The starting design is a nanobody that sits against a largely helical surface of an outer membrane lipoprotein from Nitrospirota. Binder residues are numbered sequentially along the chain, not by an antibody scheme.

Target sequence: MEMKKSTWRKGVILSILALLLTSPLMAEENPYDKAVRAYMKKDFRTAVKYLKEYVAQKPDAQAYYLLGYALYKQKRHAESAKYFEEAYILDPNISPVITK

Starting nanobody: EVQLVESGGGQVETGGSLRLSCQASGSLSSLDTLAWFRQRPGKEREFVATILVGIGFKTYGSSVKGRFTISRDNAKSTVYLQMNSLKPEDTAVYYCYANRGRGESWGQGTQVTVSS

Computed backbone of the complex, before any changes:
Amino acid sequence: MEMKKSTWRKGVILSILALLLTSPLMAEENPYDKAVRAYMKKDFRTAVKYLKEYVAQKPDAQAYYLLGYALYKQKRHAESAKYFEEAYILDPNISPVITK
Amino acid sequence: EVQLVESGGGQVETGGSLRLSCQASGSLSSLDTLAWFRQRPGKEREFVATILVGIGFKTYGSSVKGRFTISRDNAKSTVYLQMNSLKPEDTAVYYCYANRGRGESWGQGTQVTVSS
């Protein structure tokens, strides 16, 4: 009976894979870009998550608008209305394109 | 579902401008999303610009905001990307993208090369 080198090597392999997963060669993507991509795929829950992370660091009228729309798609209408108001506070000229 | 054909790529100097076109085989207003993506040399495909058709909302990737403008002409079933203040790091293959429901469509791409 023996404790094999394979157990030790499996641990090393996992560490190497973790290093490869953090490779700087992958394109960095900020939370706003992630939220937009999630919204495009109709993943509104994920879009809300990333938009909330984004606006917590930086108030942004377009981000508040998109957050309002993502919440609207989830039928969270009271929350949606609050974020649309936040957007208007930051930029009174930013209106839904549908008003043209 | 819908076929997309990009055009307007080419070589341009740093600080220059270029306008890409994407012709769709059907009505743009039946789509949920219109977008441009790009793939830079040695990089993965990345988001550039989008129109969220149902809400008429335009937005941009952080690296191009303020320099690029997405637009459309519904009568011509065409999506545009106006690229201004181009930099060498904008060198990429640019892809038109559209979806409706769960269906996604990609163009075959057009090369943009920005020289120093």
């Amino acid at each position: 009976m023996e404790m094999k080198k394979s157990t030790w090597r499996k641990g090393v392999i996992l560490s190497i894979l973790a290093l490869l997963l953090t490779s700087p060669l992958m394109a960095e993507e900020n939370p706003y870009d992630k939220a937009v991509r999630a919204y495009m795929k109709k993943d509104f829950r994920t879009a809300v998550k990333y938009l909330k992370e984004y606006v917590a660091q930086k108030p942004d009228a377009q981000a508040y608008y998109l957050l309002g729309y993502a919440l609207y798609k989830q039928k969270r209408h009271a929350e949606s209305a609050k974020y649309f108001e936040e957007a208007y506070i930051l930029d009174p000229n930013i209106s839904p394109v549908i008003t043209k | 579902e819908v076929q997309l054909v990009e055009s307007g790529g080419g070589q341009v100097e740093t600080g220059g401008s270029l306008r890409l076109s994407c012709q769709a085989s059907g009505s743009l207003s039946s789509l949920d999303t219109l977008a441009w993506f790009r793939q830079r040399p040695g990089k993965e495909r990345e988001f550039v610009a989008t129109i969220l058709v149902g809400i008429g909302f335009k937005t941009y990737g952080s690296s191009v905001k303020g320099r690029f403008t997405i637009s459309r002409d519904n009568a011509k079933s065409t999506v545009y990307l106006q690229m201004n203040s181009l930099k060498p790091e904008d060198t990429a293959v640019y892809y038109c993208y559209a979806n409706r429901g769960r269906g996604e469509s990609w163009g075959q791409g057009t090369q943009v090369t920005v020289s120093s």

The binder's Thr33, Phe37, Phe47, Thr50 and Tyr97 gather around the target's Met40, while CDR2 lies against the target's Tyr32, Tyr39, Tyr65 and Tyr69. The binder's Asp32 and Glu104 form salt bridges with the target's Lys42 and Lys41, respectively. All structures and binding outcomes here are computed predictions, not measurements. Each candidate is built on, and compared with, the best design so far, called the parent sequence.

## Candidate 1: positions 54 and 58

We examine target binding for Gly54→Ala/Lys58→Thr, and the predicted result is a gain over the parent sequence. In CDR2, binder position 54 has no lasting target contact before or after. Lys58 only grazes the target's Gln62, whereas Thr58 forms a backbone hydrogen bond with it. Threonine favors extended backbones and may steady this stretch, though neither substitution is tested alone. Both are carried forward.

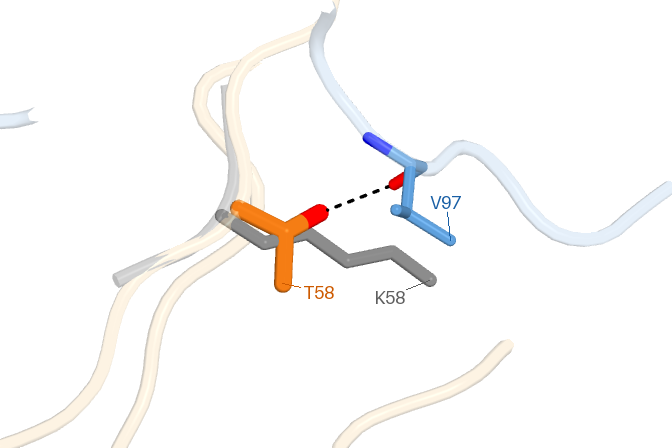
Lys58→Thr near the target's Val97, with the old side chain gray, the new one orange and target residues blue. Dashes in these pictures mark polar contacts in a single prediction; only those that persist from model to model count as bonds in the text.

## Candidate 2: positions 35 and 57

If we introduce Ala35→Gly/Phe57→Trp, we see much looser predicted binding, with no reliable placement on the target. In the parent sequence, Ala35 of CDR1 touches the target's Met40, and Phe57 of CDR2 rests against the target's Gln62, Tyr65 and Leu66. Glycine removes a packing methyl group and tryptophan adds bulk, so either could spoil the fit.

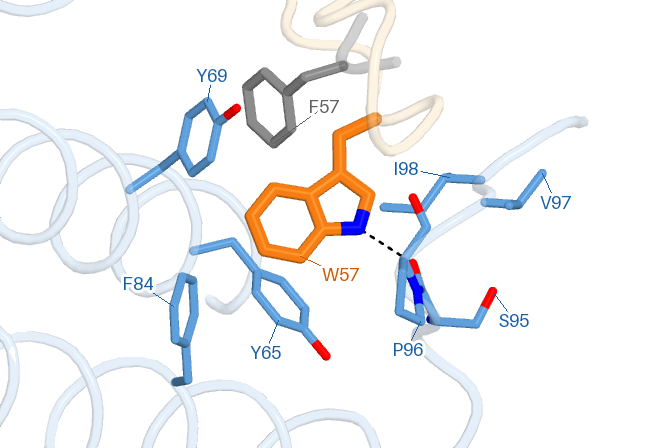
Phe57→Trp with the target's Tyr65, Tyr69, Phe84 and Ser95 to Ile98.

## Candidate 3: positions 52 and 59

With Leu52→Tyr/Thr59→Ser in place, the target is predicted to be engaged far worse than by the parent sequence, and the binding mode is uncertain. The binder's Leu52 normally leans on the target's Tyr39, while Thr59 hydrogen-bonds to the target's Tyr32 and packs against that ring and Val36. Serine keeps the hydroxyl but lacks the methyl group, and tyrosine may be too large for leucine's place.

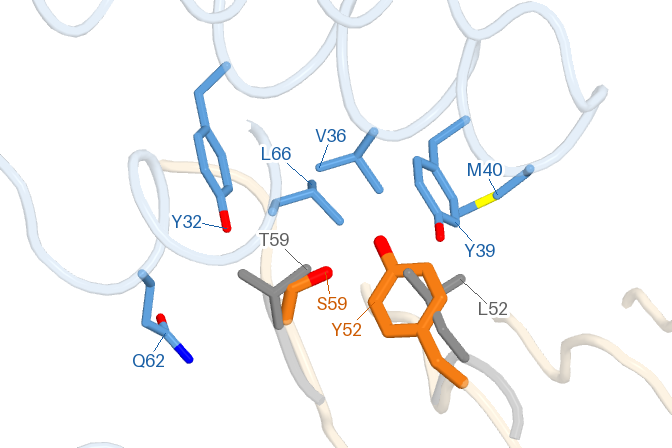
Thr59→Ser/Leu52→Tyr laid onto the parent's pose, with the target's Tyr32, Val36 and Tyr39.

## Candidate 4: positions 54 and 55

If Ala54→Ser/Ile55→Thr is made, the binder is expected to bind far worse, and no convincing complex emerges. Both substitutions make the CDR2 loop more polar. Ala54 has no stable target contact to lose, but Ile55 lies against the target's Tyr39 and Tyr69, making the loss of its hydrophobic surface the likelier cause.

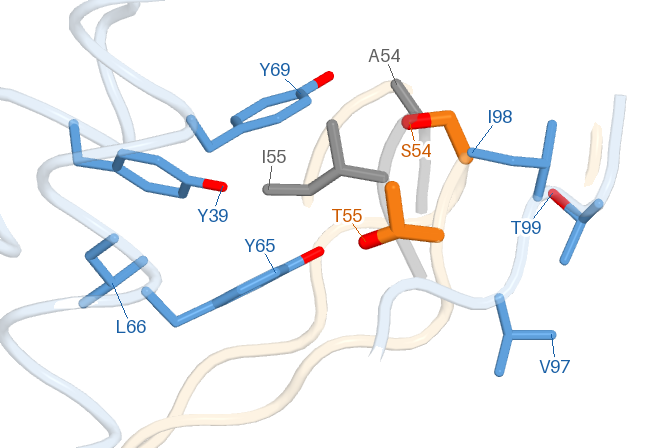
Ile55→Thr/Ala54→Ser with the target's Tyr39, Tyr65, Tyr69 and Ile98.

## Candidate 5: positions 32 and 56

For Asp32→Arg/Gly56→Gln, predicted affinity is far lower than for the parent sequence, and the nanobody's position is unresolved. Arginine replaces the CDR1 acid that pairs with the target's Lys42, potentially turning attraction into repulsion. The binder's Gly56 makes no consistent target contact, but its backbone freedom may help CDR2 turn.

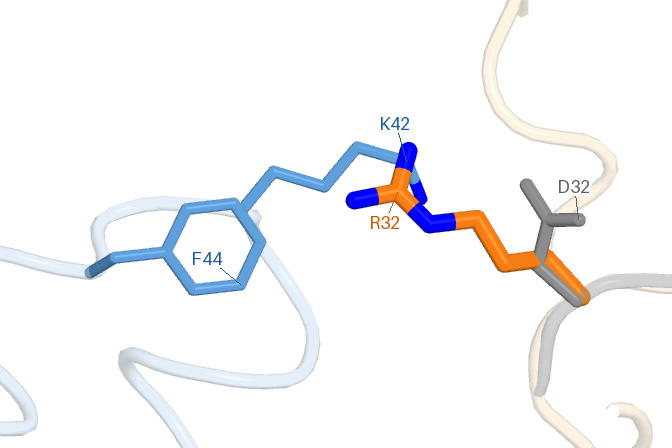
Asp32→Arg laid onto the parent's pose, with the target's Lys42 and Phe44.

## Candidate 6: position 55

Examining Ile55→Thr alone, we find a large predicted loss in binding relative to the parent sequence. The smaller side chain keeps contact with the target's Tyr69 but loses Tyr39. The binder's Leu52 and Tyr97 pick up packing on the target's Tyr69 and Met40, while framework Phe37 and Phe47 let go of the target's Arg37 and Asp33. In this setting, threonine seems to give up hydrophobic contact without finding a partner for its hydroxyl.

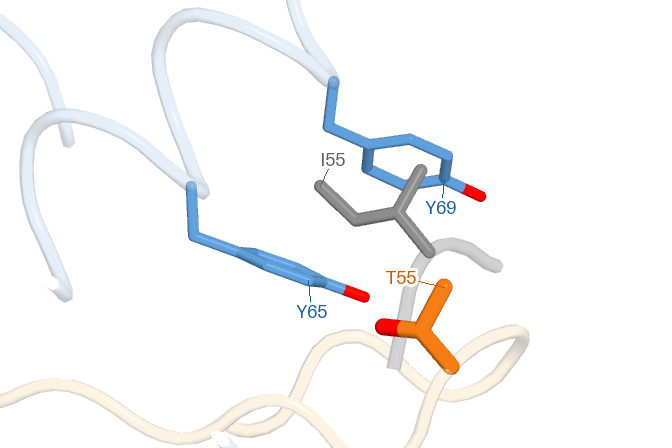
Ile55→Thr with the target's Tyr65 and Tyr69, the old binder laid onto the new pose.

## Candidate 7: positions 56 and 59

Introducing Gly56→Leu/Thr59→Val gives much looser predicted binding and no dependable pose. Valine has the shape of the binder's Thr59 but lacks a hydroxyl to bond with the target's Tyr32. Leucine may also strain CDR2 at Gly56, and the two effects cannot be separated.

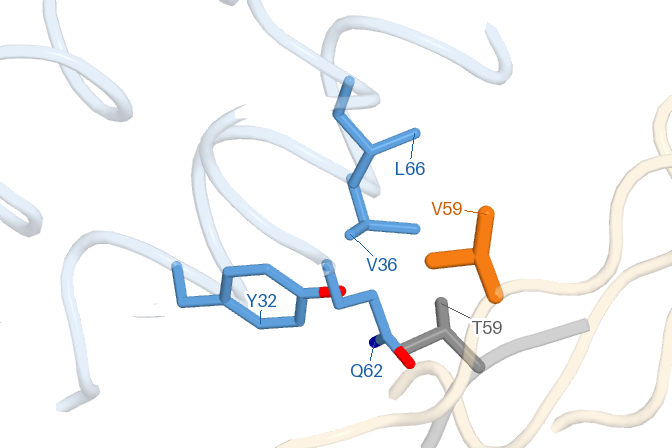
Thr59→Val with the target's Tyr32, Val36, Gln62 and Leu66.

## Candidate 8: position 50

With Thr50→Met in place, the modelled binder engages the target worse than the parent sequence does. Thr50 in CDR2 touches the target's Met40, and the longer methionine also reaches Val36 and Leu66. Other contacts appear, including a salt bridge from the binder's Lys65 to the target's Asp60, but the binder's Thr59 loses its packing on Val36. Methionine may crowd its neighbor in this pose, although the contacts do not clearly explain the loss.

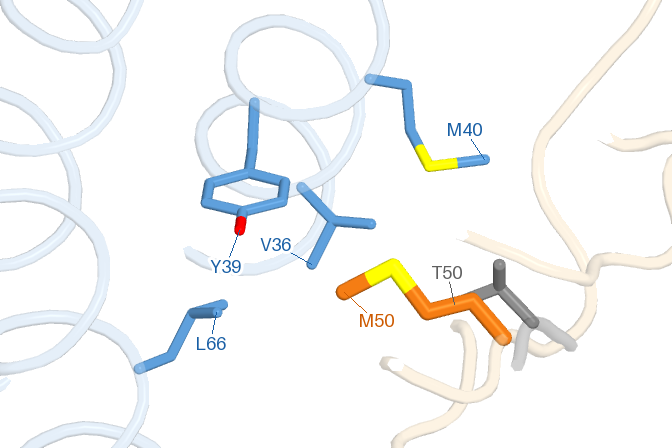
Thr50→Met with the target's Val36, Tyr39, Met40 and Leu66.

## Candidate 9: positions 58 and 59

If Thr58→Lys/Thr59→Asn is made, the binder is predicted to bind far worse, with no trustworthy pose. This restores the original lysine and replaces the two CDR2 residues that hydrogen-bond to the target's Gln62 and Tyr32. Asparagine can form hydrogen bonds, but its different reach and shape may not suit Tyr32.

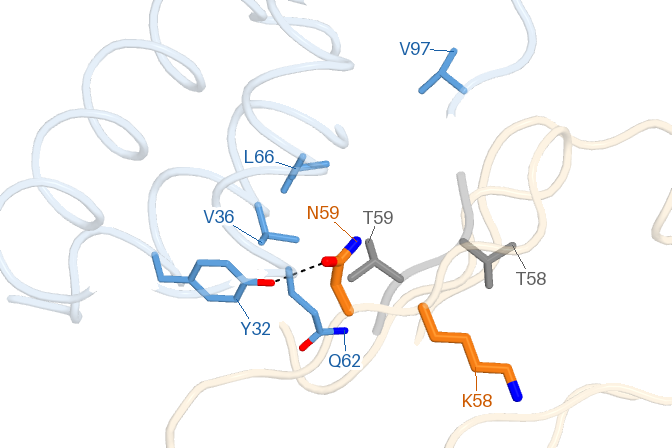
Thr59→Asn/Thr58→Lys with the target's Tyr32, Val36 and Gln62.

## Candidate 10: position 99

The Asn99→Asp variant has a predicted affinity similar to that of the parent sequence. Asn99 in CDR3 hydrogen-bonds to the backbone of the target's Met40, whereas aspartate only brushes Met40 and Lys42. The binder's Tyr97 gains packing on Met40, while Phe37 and Phe47 lose the target's Arg37 and Asp33. Attraction to Lys42 may offset the lost bond. The parent sequence stays unchanged.

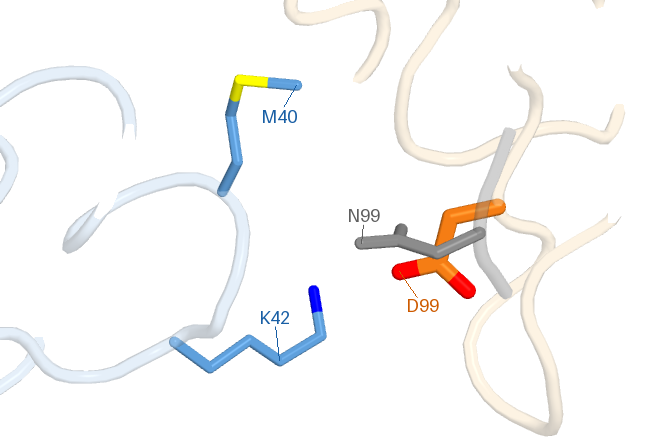
Asn99→Asp with the target's Met40 and Lys42.

## Candidate 11: position 33

When we examine Thr33→Glu, the computed result is a large loss in binding relative to the parent sequence. Thr33 in CDR1 rests on the target's Met40. Glutamate instead forms a salt bridge with the target's Lys73, and the nanobody takes a different pose. A charge probably sits poorly beside Met40, and the new ion pair does not appear to compensate.

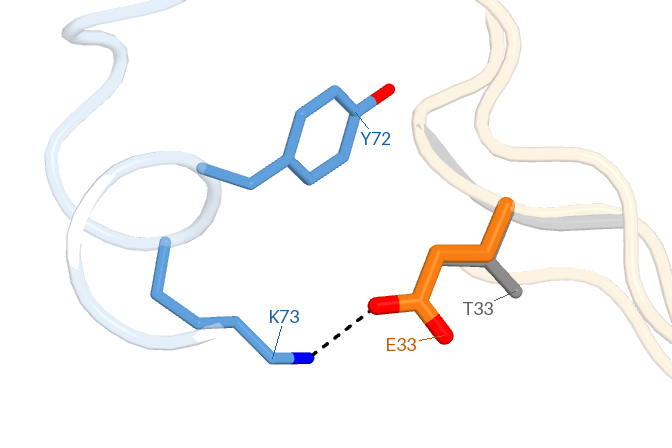
Thr33→Glu with the target's Tyr72 and Lys73, the old binder laid onto the new pose.

## Candidate 12: positions 55 and 99

If we introduce Ile55→Thr/Asn99→Asp, we see tighter predicted binding, and the pose shifts. The binder's Asp99 exchanges the Met40 backbone bond for a salt bridge with the target's Lys42, while the binder's Asp32 switches from Lys42 to Lys73. Thr55 leaves the target's Tyr39 and Tyr69 to hydrogen-bond with Tyr65 and pack against Ile98.

The binder's Leu52 now touches the target's Tyr69, and Phe57 gains a backbone hydrogen bond to the target's Ser95, though the framework contacts with the target's Arg37 and Asp33 made by Phe37 and Phe47 are lost. Separately, Thr55 was strongly unfavorable and Asp99 neutral. Together they seem to support a pose in which each finds a polar partner. Both are carried forward.

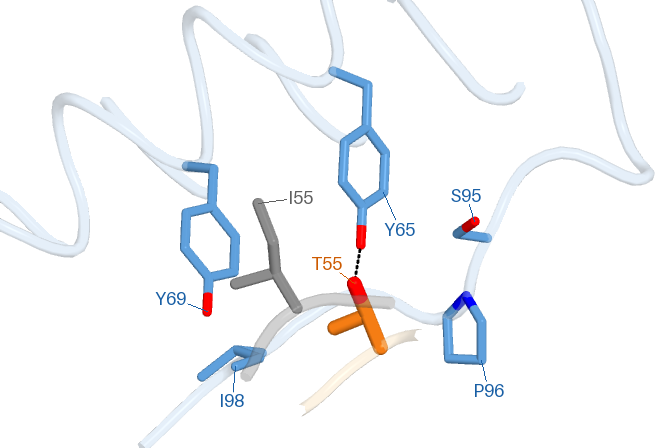
Ile55→Thr with the target's Tyr65, Tyr69, Ser95 and Ile98, the old binder laid onto the new pose.

## Candidate 13: position 50

With Thr50→Met in place, the target is predicted to be engaged better than by the new parent sequence. The binder's Thr50 now scarcely reaches the target's Met40, while methionine packs against the target's Tyr39 and Leu66. The shifted pose seems to leave room for the same flexible, nonpolar side chain that was unfavorable in candidate 8. Met50 is carried forward.

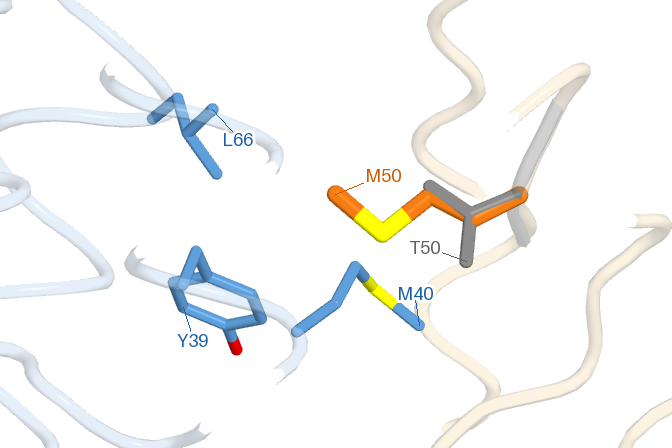
Thr50→Met with the target's Tyr39, Met40 and Leu66.

## Candidate 14: positions 59 and 99

If Thr59→Arg/Asp99→Gly is made, the binder is expected to bind far worse, and it finds no clear placement. Glycine cannot keep the CDR3 salt bridge to the target's Lys42, and arginine is probably too long to reproduce Thr59's hydrogen bond to the target's Tyr32. Either loss could be responsible.

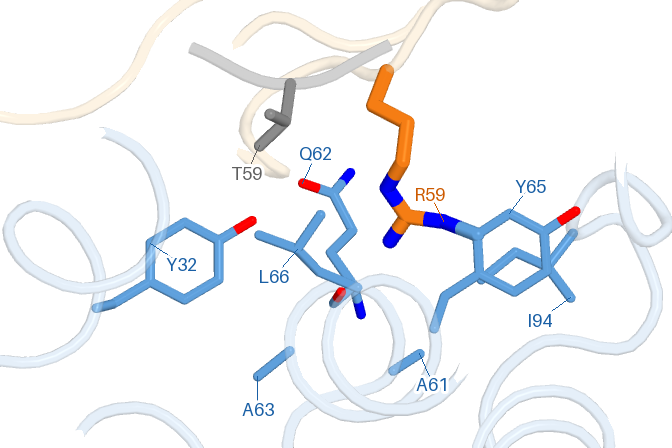
Thr59→Arg with the target's Tyr32, Gln62, Tyr65 and Leu66.

## Candidate 15: positions 33 and 50

For Thr33→Met/Met50→Tyr, predicted affinity falls far below that of the parent sequence, with no credible pose. The binder's Thr33 sits against the target's Met40, and Met50 against the target's Tyr39 and Leu66. Enlarging both side chains, one into a rigid ring, may overfill this region.

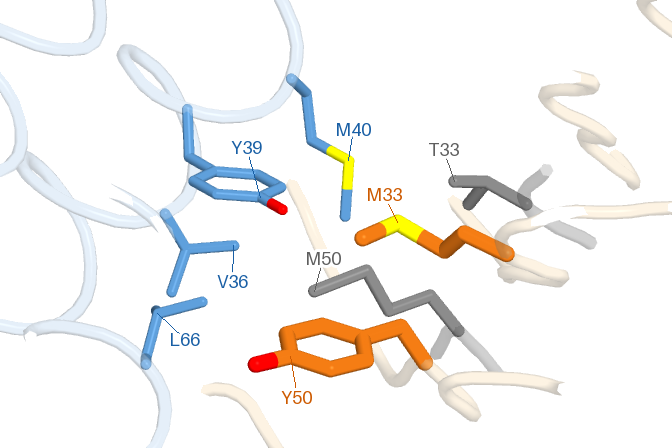
Met50→Tyr/Thr33→Met with the target's Val36, Tyr39, Met40 and Leu66.

## Candidate 16: positions 97 and 99

Examining Tyr97→Ile/Asp99→Leu, we find a large predicted loss in binding relative to the parent sequence. In CDR3, Ile97 still touches the target's Met40, and Leu99 trades the salt bridge for packing on the target's Tyr39, Met40 and Lys42. CDR1 gains hydrogen bonds to the target's Tyr39 and Tyr69. However, the binder's Phe47 loses Met40, Phe57 loses Leu66, and Ser62 loses its backbone bond to the target's Asp33. The added packing seems a poor exchange, though neither substitution is isolated.

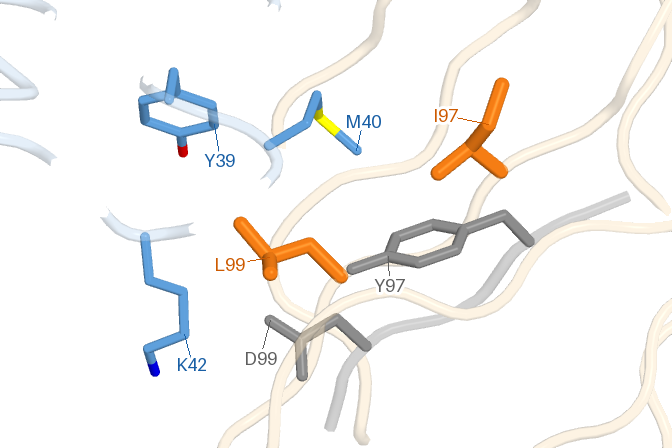
Asp99→Leu/Tyr97→Ile with the target's Tyr39, Met40 and Lys42.

## The resulting design

Candidate 13 is the best overall, carrying Thr50→Met/Gly54→Ala/Ile55→Thr/Lys58→Thr/Asn99→Asp. It is predicted to bind far better than the starting design, with a confidently modelled interface.

Final nanobody: EVQLVESGGGQVETGGSLRLSCQASGSLSSLDTLAWFRQRPGKEREFVAMILVATGFTTYGSSVKGRFTISRDNAKSTVYLQMNSLKPEDTAVYYCYADRGRGESWGQGTQVTVSS

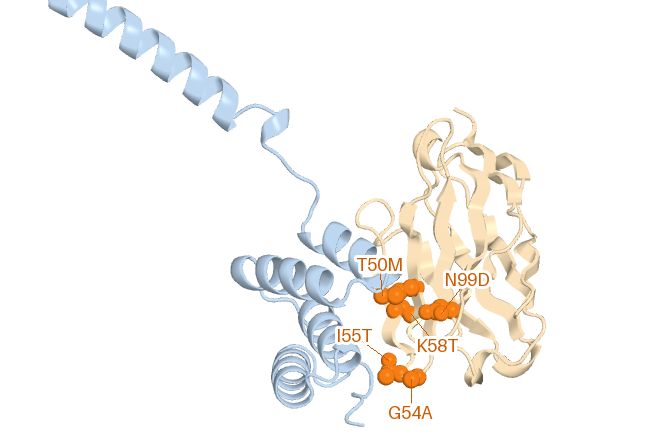
The final complex, with the target pale blue, the binder pale orange and side chains that differ from the start as orange spheres.

The predictions favor a close, uncharged surround for the target's Met40, supplied by the binder's Thr33, Phe37, Phe47 and Tyr97. In CDR2, they favor nonpolar Met50, Leu52 and Phe57 against the target's Tyr39, Tyr65, Leu66 and Tyr69.

Around that packing, they favor short polar side chains. The binder's Thr55, Thr58, Thr59 and Ser62 hydrogen-bond to the target's Tyr65, Gln62, Tyr32 and Asp33, respectively, and its acidic Asp32 and Asp99 meet the target's Lys73 and Lys42. These preferences depend on one another: Thr55 is favored only alongside Asp99, and Met50 only in the shifted pose that pair brings.

The predictions disfavor glutamate at binder position 33. They also caution against replacing Thr59 or Gly56, removing the acids, or putting larger rings at positions 50, 52 and 57, although those changes are seen only in pairs, so their individual costs remain uncertain.